# Fitting an antibody to an arginine-rich site on Pol4

A surface crowded with arginines poses a mixed chemical problem. Each guanidinium group invites a carboxylate or another hydrogen-bond acceptor, while its flat face and aliphatic stem offer room for packing, and nearby glutamates complicate any simple pairing of charges. The site considered here is such a surface, formed by helices and loops of Pol4, an X-family DNA polymerase from *Schizosaccharomyces pombe*.

Target sequence: MKILASSTNYVLHNRLSNSQYEDARSKIVNFGGEFTNDAAKADYIFVNYSQINRVRRELRTIGTPLETCVSCKLIVKIDWLNEPKESLTPGNPYVIWH

Starting antibody Fv: VH: QVQLQQWGAGLLKPSETLSLTCAVYGGSFSDYYWSWIRQPPGKGLEWIGEIDHSGYTNYNPSLKSRVTISVETSKNQFSLKLSSVTAADTAVYYCARLDYTWDYFDYWGRGTLVTVSS VL: DIEMTQSPDSLAVSLGERATINCRSSQSVLYSSDNKNYLAWYQQNPGQPPKLLIYWASTRESGVPDRFSGSGSGTDFTLTISSLQAEDVAVYYCQQYYSTPLTFGQGTKVEIK

Folding the sequences together gives this model.
Amino acid sequence: MKILASSTNYVLHNRLSNSQYEDARSKIVNFGGEFTNDAAKADYIFVNYSQINRVRRELRTIGTPLETCVSCKLIVKIDWLNEPKESLTPGNPYVIWH
Amino acid sequence: QVQLQQWGAGLLKPSETLSLTCAVYGGSFSDYYWSWIRQPPGKGLEWIGEIDHSGYTNYNPSLKSRVTISVETSKNQFSLKLSSVTAADTAVYYCARLDYTWDYFDYWGRGTLVTVSS
Amino acid sequence: DIEMTQSPDSLAVSLGERATINCRSSQSVLYSSDNKNYLAWYQQNPGQPPKLLIYWASTRESGVPDRFSGSGSGTDFTLTISSLQAEDVAVYYCQQYYSTPLTFGQGTKVEIK
């Protein structure tokens, strides 16, 4: 079973070039995940930030503050997509929020 | 104690590129986000954008098409370029540090007046 | 963008009297998740950069005299200088950090009457 099977995934575009953004989307699909353009529907949110408060700020900016994402389980540093050796759990070193 | 020292040309003609540099002394460069903020004469402050030590940026959408912020981490420096300037870009330009966690500014440079001739 | 509007644009106050500066945001800067107001106040003395006075609407930065206080919630905020001193002659700015772009009020100039 693929590592992102049965998940809905959002990529926050901030601090990513267009090519980095598209690369992240491709990796999500290759790992079995479904992509969404609506952060409020995501199970996982991938970000190029290491501090949750910066992510919260940008989610407020796009009109989907974190409290509106009822399905969100984890916010994950985007570099996890480069080497997804461990399953996404709250203890994963790439997870910055759960 | 953190000090931000800034420099760059203060007089430009229309269509030129504004270029400013900020050097950071007395603190961690890699742990913080760094910003440029400007203040037109007699007006309020406008956030231009931010950068981290790895070179990742986030810009004010109002300026995004003309602005480039860059970093030279080995020198603890970051810079601002603003292309195609007009008289509307005349302002005092500040470099500033965002708080470690939150998005208010705890240390500021002294400012550089940039005047764009008509 | 969240627009920040200050009033008045300028204010003349006698030494030792109270100065009151208002700041209004075009939308709430109170974040329901942590129940905090994402609002800061800065002082800018003539010829100097801004200096942080208050964050979270009412928390004084270290070294700021207790005559400075902040209050308000949501969209309406107030900076009060309880007894104006000569060194308080400056322009004061509010700033929201609820969302990007980070935005500032247009400033309120405080002078001695």
């Amino acid at each position: 079973m693929k590592i992102l099977a049965s998940s809905t995934n959002y990529v926050l575009h901030n601090r990513l070039s267009n090519s980095q953004y598209e690369d992240a989307r491709s990796k999500i699909v290759n790992f079995g995940g479904e992509f969404t353009n609506d952060a409020a529907k995501a199970d996982y949110i991938f970000v190029n930030y290491s501090q949750i408060n910066r992510v919260r700020r940008e989610l407020r900016t796009i009109g989907t503050p974190l409290e509106t994402c009822v399905s969100c389980k984890l916010i994950v540093k985007i570099d996890w997509l480069n080497e997804p050796k461990e399953s996404l759990t709250p203890g994963n070193p790439y997870v910055i929020w759960h | 104690q953190v000090q931000l020292q800034q420099w760059g040309a203060g007089l430009l003609k229309p269509s030129e590129t504004l270029s400013l540099t900020c050097a950071v002394y007395g603190g961690s460069f890699s742990d913080y986000y760094w910003s440029w903020i400007r203040q037109p004469p007699g007006k309020g402050l406008e956030w231009i954008g931010e950068i981290d030590h790895s070179g990742y940026t986030n810009y004010n959408p109002s300026l995004k098409s003309r602005v480039t912020i860059s970093v030279e981490t080995s020198k603890n420096q970051f810079s601002l370029k603003l292309s195609s300037v007009t008289a509307a870009d005349t302002a005092v330009y500040y470099c500033a540090r965002l708080d470690y966690t939150w998005d208010y500014f705890d240390y500021w440079g002294r400012g550089t007046l940039v005047t764009v001739s008509s | 963008d969240i627009e920040m509007t200050q009033s008045p644009d300028s204010l003349a106050v006698s030494l030792g009297e109270r100065a009151t500066i208002n700041c209004r945001s075009s939308q709430s800067v109170l974040y329901s998740s942590d129940n905090k107001n994402y609002l800061a106040w800065y002082q800018q003395n003539p010829g100097q950069p801004p200096k942080l006075l208050i964050y979270w609407a009412s928390t004084r930065e270290s070294g700021v005299p207790d005559r400075f206080s902040g209050s308000g919630s949501g969209t309406d905020f107030t900076l009060t200088i309880s007894s104006l001193q000569a060194e308080d002659v400056a322009v004061y700015y509010c700033q929201q950090y609820y969302s990007t772009p980070l935005t500032f009020g247009q400033g309120t100039k405080v002078e001695i009457k």

All structures and effects come from comparing predicted complexes, and none is measured. Numbering is sequential along each chain. Antibody residues are marked heavy or light, and all others belong to Pol4.

Initially, heavy E50, D52 and D103 form salt bridges to target arginines, and the CDR-H3 backbone holds R54. The light chain covers R56, R60, T61 and E67. Each variant is built on, and compared with, the best so far, called the working design.

## 1. Heavy D99Y

Heavy D99Y is predicted to be neutral. This CDR-H3 position loses its backbone hydrogen bond to R54, and the tyrosine only grazes that arginine. Other heavy-chain contacts lapse too, perhaps offset by a new bond from light S33 to E67. The aspartate stays.

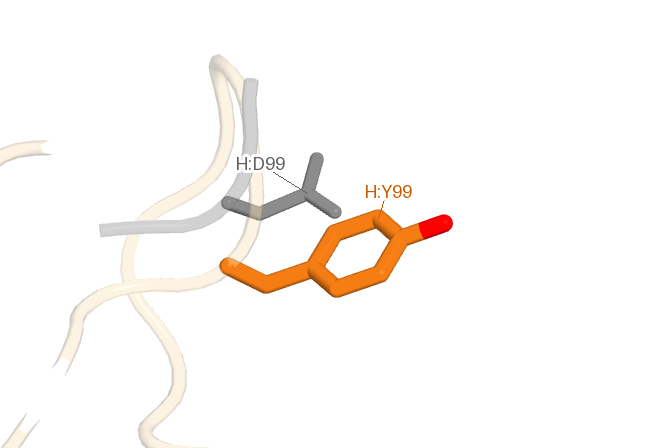
Heavy D99Y has no target residue near enough to draw; close-ups show old side chains in gray, new ones in orange and target residues in blue. Dashes in these pictures mark polar contacts in a single prediction; the discussion ignores those that don't recur across predictions.

## 2. Heavy Y56N

Heavy Y56N is predicted to stabilize the complex and is carried forward. Like the tyrosine, this CDR-H2 asparagine rests against R15, but it also hydrogen-bonds to N48. Among other shifts, heavy D52 now packs against R15, suggesting that a smaller residue lets the loop fit more closely.

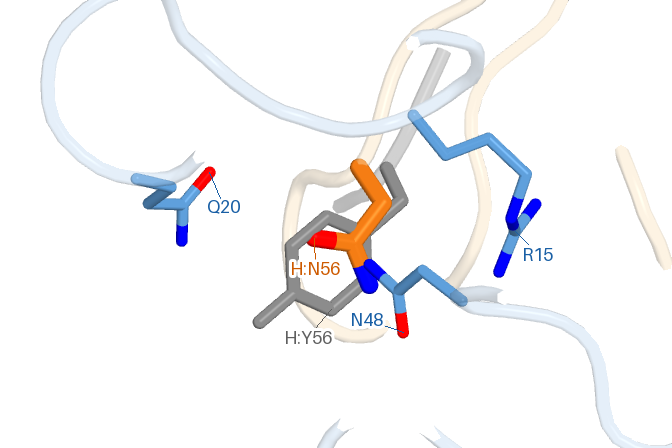
Heavy Y56N with target R15, Q20 and N48.

## 3. Heavy S35T/N56S

Heavy S35T/N56S probably ranks lower and is set aside. Serine preserves the asparagine's contacts with R15 and N48, and heavy position 35 in CDR-H1 has no stable contact before or after. The contacts therefore leave the apparent loss unexplained.

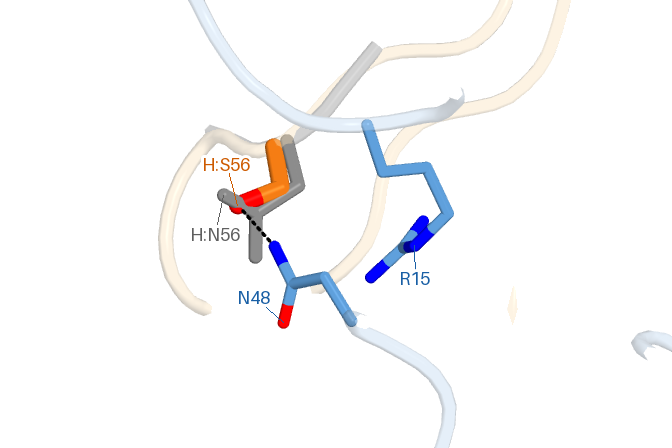
Heavy N56S with target R15 and N48.

## 4. Light Y98E

With light Y98E, computed binding falls sharply. The CDR-L3 tyrosine lies against R60 and makes a backbone hydrogen bond to it, whereas the mutant cannot be placed reliably on the target. Although glutamate complements arginine in charge, the ring's broad surface seems to matter more, and tyrosine is retained.

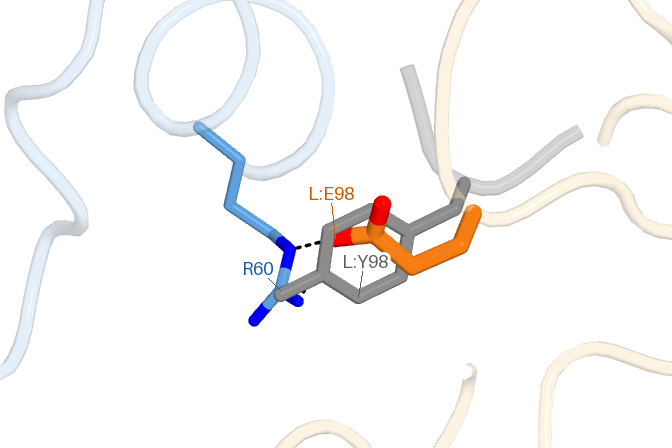
Light Y98E with target R60.

## 5. Light Y31R

Light Y31R is predicted to be deleterious and is rejected. The CDR-L1 tyrosine hydrogen-bonds to R56 and E67 and leans on R60 and E67. Arginine instead bonds to H13, with the antibody in a different pose. Lost aromatic packing and repulsion from R56 and R60 plausibly disfavor the original arrangement.

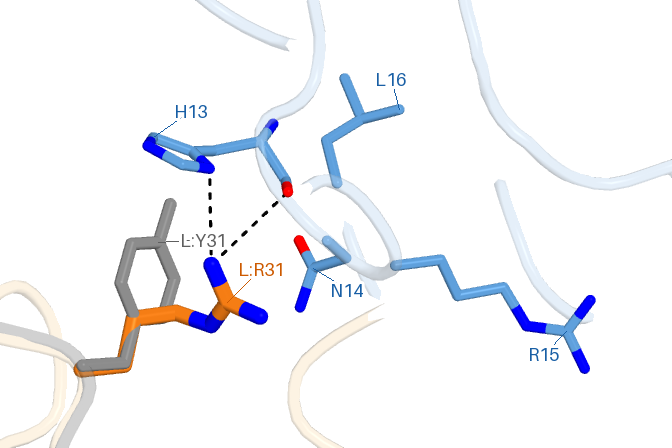
Light Y31R with target H13, N14, R15 and L16, the old binder overlaid on the new pose.

## 6. Heavy N56S/K64E

Heavy N56S/K64E ranks slightly higher and becomes the working design. Serine again keeps the R15 and N48 contacts, although heavy Y33 leaves R15. Neither residue at heavy framework position 64 steadily touches Pol4. The charge reversal might help at long range near a basic site, but neither mutation is tested alone.

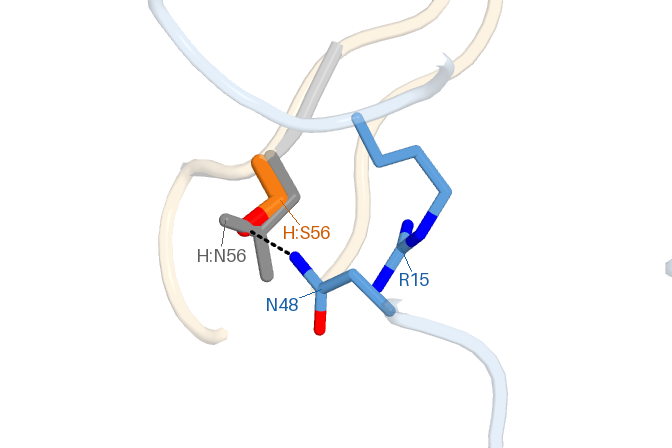
Heavy N56S beside target R15 and N48.

## 7. Light Y31R/Y98E/S99Y

Light Y31R/Y98E/S99Y is predicted to destabilize the complex severely and is discarded. The original residues engage R56, R60, T61 and E67, and no dependable pose emerges without them. Both tyrosine replacements are unfavorable individually, so the effect of light S99Y cannot be separated.

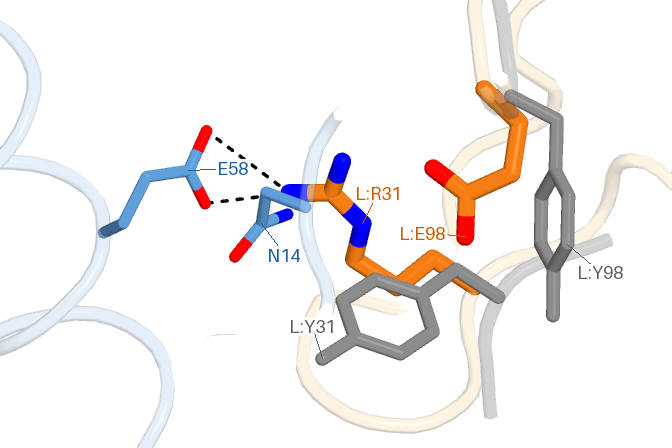
Light Y31R/Y98E with target N14 and E58, the old binder overlaid on the new pose.

## 8. Heavy Y100L/T101Y

Heavy Y100L/T101Y leaves computed binding about level and is not kept. Leucine maintains the hydrogen bonds to Q51 and R54, presumably because these backbone interactions need no ring. Heavy Y101 replaces the threonine's glancing contacts with a backbone bond to N53, without evident net benefit.

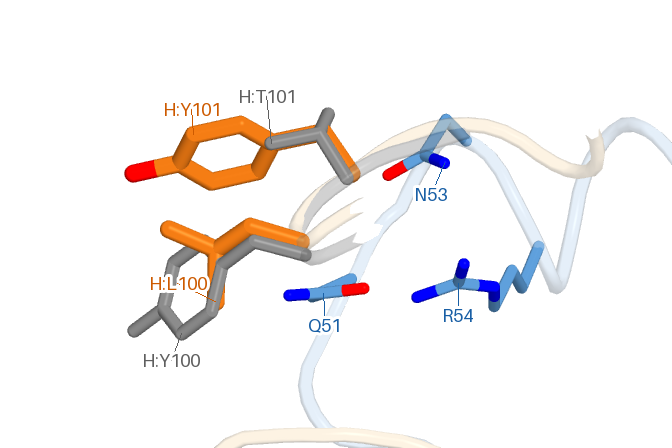
Heavy Y100L/T101Y with target Q51, N53 and R54.

## 9. Heavy N58Q/E64K and light S99T

With heavy N58Q/E64K and light S99T, the modelled interaction gets stronger, and all three are adopted. Heavy N58 bonds to N14 and E58, whereas the longer glutamine reaches Y49, R57 and E58. Light T99, with its extra methyl group, touches R60 as well as T61, and heavy E50 gains a salt bridge to R15. The restored framework lysine makes no lasting contact. Either amide reach or added packing could explain the gain.

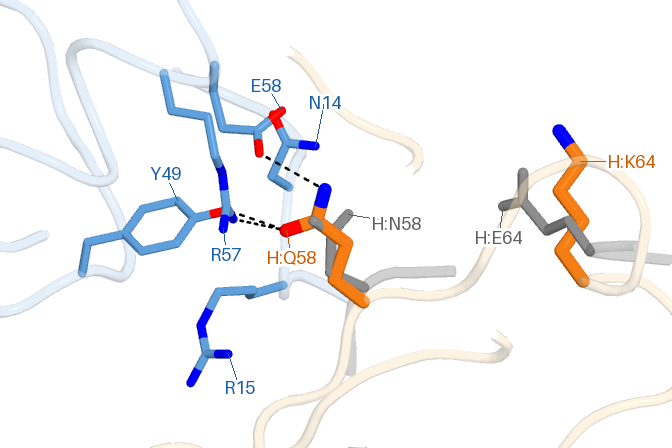
Heavy N58Q/E64K with target N14, R15, Y49, R57 and E58.

## 10. Heavy D31N

Heavy D31N ranks about the same and is not adopted. Neither the acid nor the amide at this CDR-H1 position engages Pol4 consistently. The bridge from heavy E50 to R15 disappears, which suggests that it contributes little.

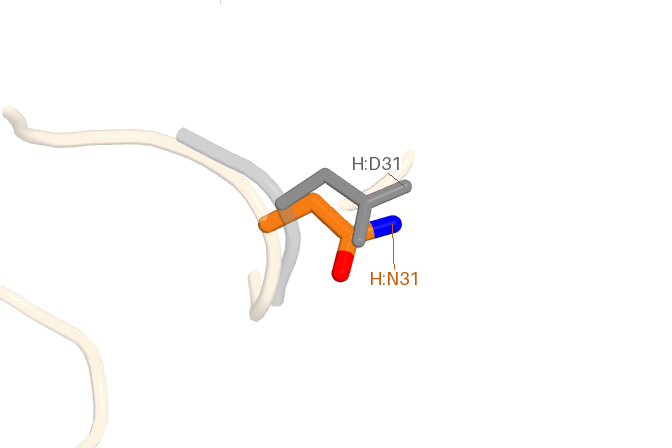
Heavy D31N, with no target residue within drawing distance.

## 11. Heavy D31N/S56G

Heavy D31N/S56G is predicted to be neutral, and the working design stands. Heavy S56 sits against R15 and bonds to both R15 and N48, while glycine merely brushes R15. Heavy N31 skims Q51. The serine's contacts thus appear dispensable.

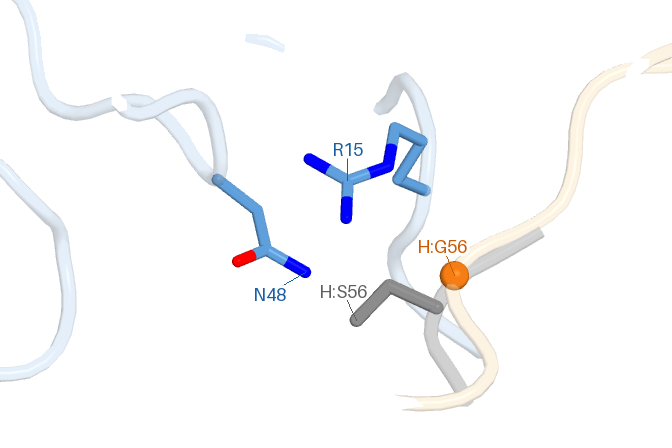
Heavy S56G with target R15 and N48.

## 12. Heavy Y33Q

The modelled interaction is essentially unchanged by heavy Y33Q. The CDR-H1 tyrosine lies against R15 and R54, while glutamine keeps the R54 packing and hydrogen-bonds to R15. A polar contact can apparently substitute for the ring here, though tyrosine stays.

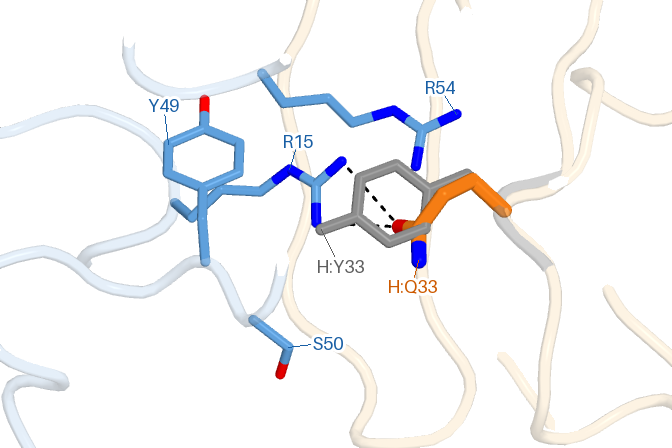
Heavy Y33Q with target R15, Y49, S50 and R54.

## 13. Heavy D31T/S56G/Q58N

Heavy D31T/S56G/Q58N ranks level with the working design and is not retained. Threonine makes no steady contact, glycine gives up the serine's bonds, and asparagine trades Y49 and R57 for N14 while keeping E58. A new bond between the backbones of heavy T57 and target R15 may compensate.

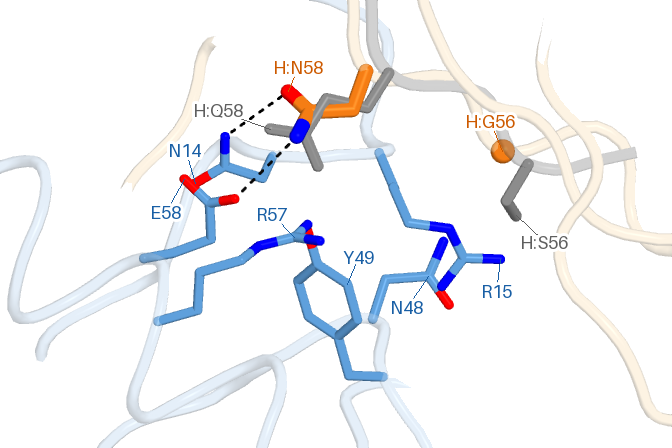
Heavy S56G/Q58N with target N14, R15, N48, Y49, R57 and E58.

## 14. Heavy D31N/S56A

Computed binding goes up with heavy D31N/S56A, and both mutations are carried forward. Alanine keeps the packing and backbone bond to R15 but loses the bond to N48, while heavy N31 has no persistent contact. Because heavy D31N alone is neutral on the same background, alanine is the likelier cause. Its methyl group may supply packing that glycine lacks, without the cost of desolvating a hydroxyl or accommodating a ring.

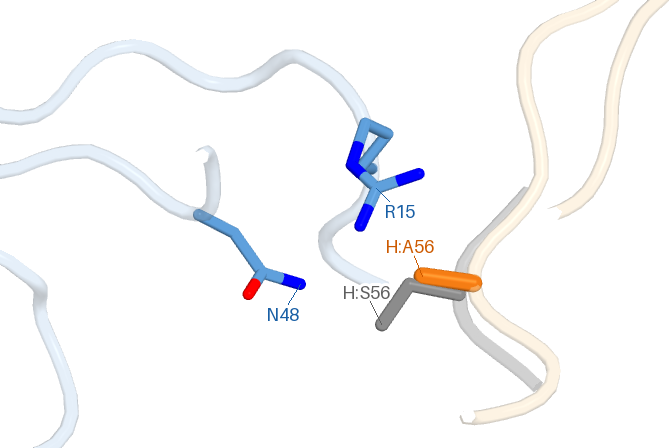
Heavy S56A with target R15 and N48.

## 15. Heavy D52E/Q58N

Heavy D52E/Q58N weakens the modelled interaction and is rejected. Glutamate preserves the aspartate's salt bridge to R15 and adds packing there, but heavy Y33 loses its contact with that arginine. Asparagine again exchanges Y49 and R57 for N14. Since that exchange is tolerated in variant 13, the longer acid may be disturbing the fit around R15, although it is not tested alone.

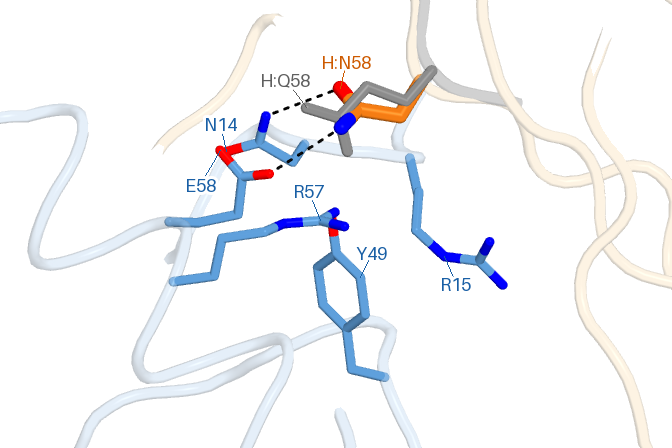
Heavy Q58N with target N14, R15, Y49, R57 and E58.

## 16. Heavy Q58N and light S32T/S33A

Heavy Q58N with light S32T/S33A is predicted to be neutral and is not kept. Asparagine makes the same exchange of partners. In CDR-L1, light position 32 still lacks a stable contact, and light A33 stays against E67 without the serine's hydrogen bond. Neither that bond nor the glutamine's reach appears essential.

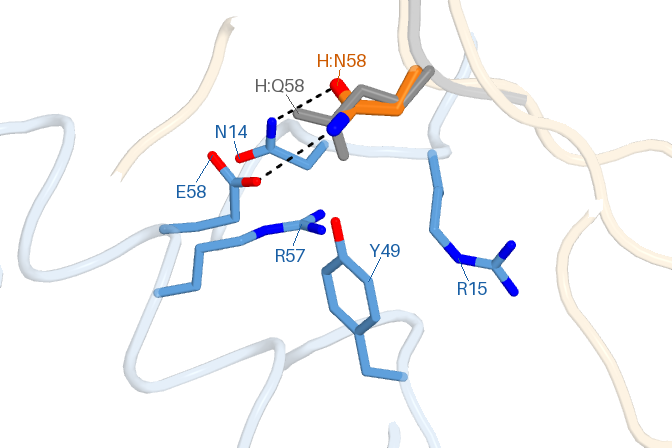
Heavy Q58N among target N14, R15, Y49, R57 and E58.

## The final design and the demands of the site

Variant 14 is the best overall and ranks far above the start, from which it differs by heavy D31N/Y56A/N58Q and light S99T. Its interface is predicted with confidence.

Final sequence: VH: QVQLQQWGAGLLKPSETLSLTCAVYGGSFSNYYWSWIRQPPGKGLEWIGEIDHSGATQYNPSLKSRVTISVETSKNQFSLKLSSVTAADTAVYYCARLDYTWDYFDYWGRGTLVTVSS VL: DIEMTQSPDSLAVSLGERATINCRSSQSVLYSSDNKNYLAWYQQNPGQPPKLLIYWASTRESGVPDRFSGSGSGTDFTLTISSLQAEDVAVYYCQQYYTTPLTFGQGTKVEIK

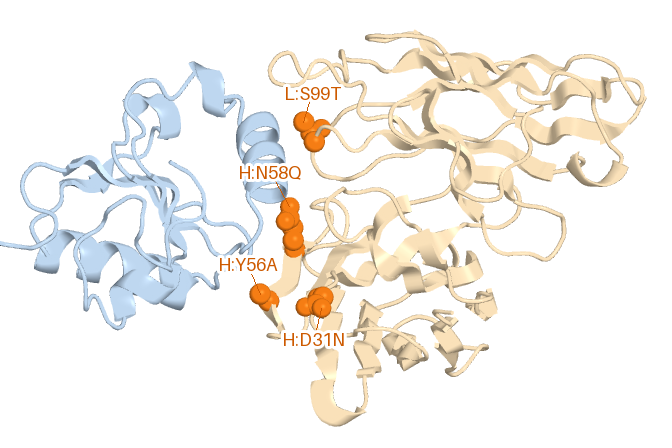
The final complex, with Pol4 in pale blue, the antibody in pale orange and side chains that differ from the start as orange spheres.

The predictions favor a binder that meets different arginines with different chemistry. On the heavy chain, acids provide the salt bridges: heavy D52 to R15, heavy E50 to R57, and heavy D103 to R54 and R57. CDR-H3 adds backbone bonds to Q51 and R54 and tolerates some side-chain changes. Beside R15, heavy position 56 favors a small residue, with alanine the best of those tried. Heavy position 33 accepts tyrosine or glutamine, and heavy position 58 can reach E58 with either amide.

On the light chain, the predictions favor tyrosines at positions 31 and 98 against R60, supported by light T99 and T100 around T61. They argue most clearly against replacing those rings with charged side chains, even where the charges look complementary, and more tentatively against lengthening heavy D52.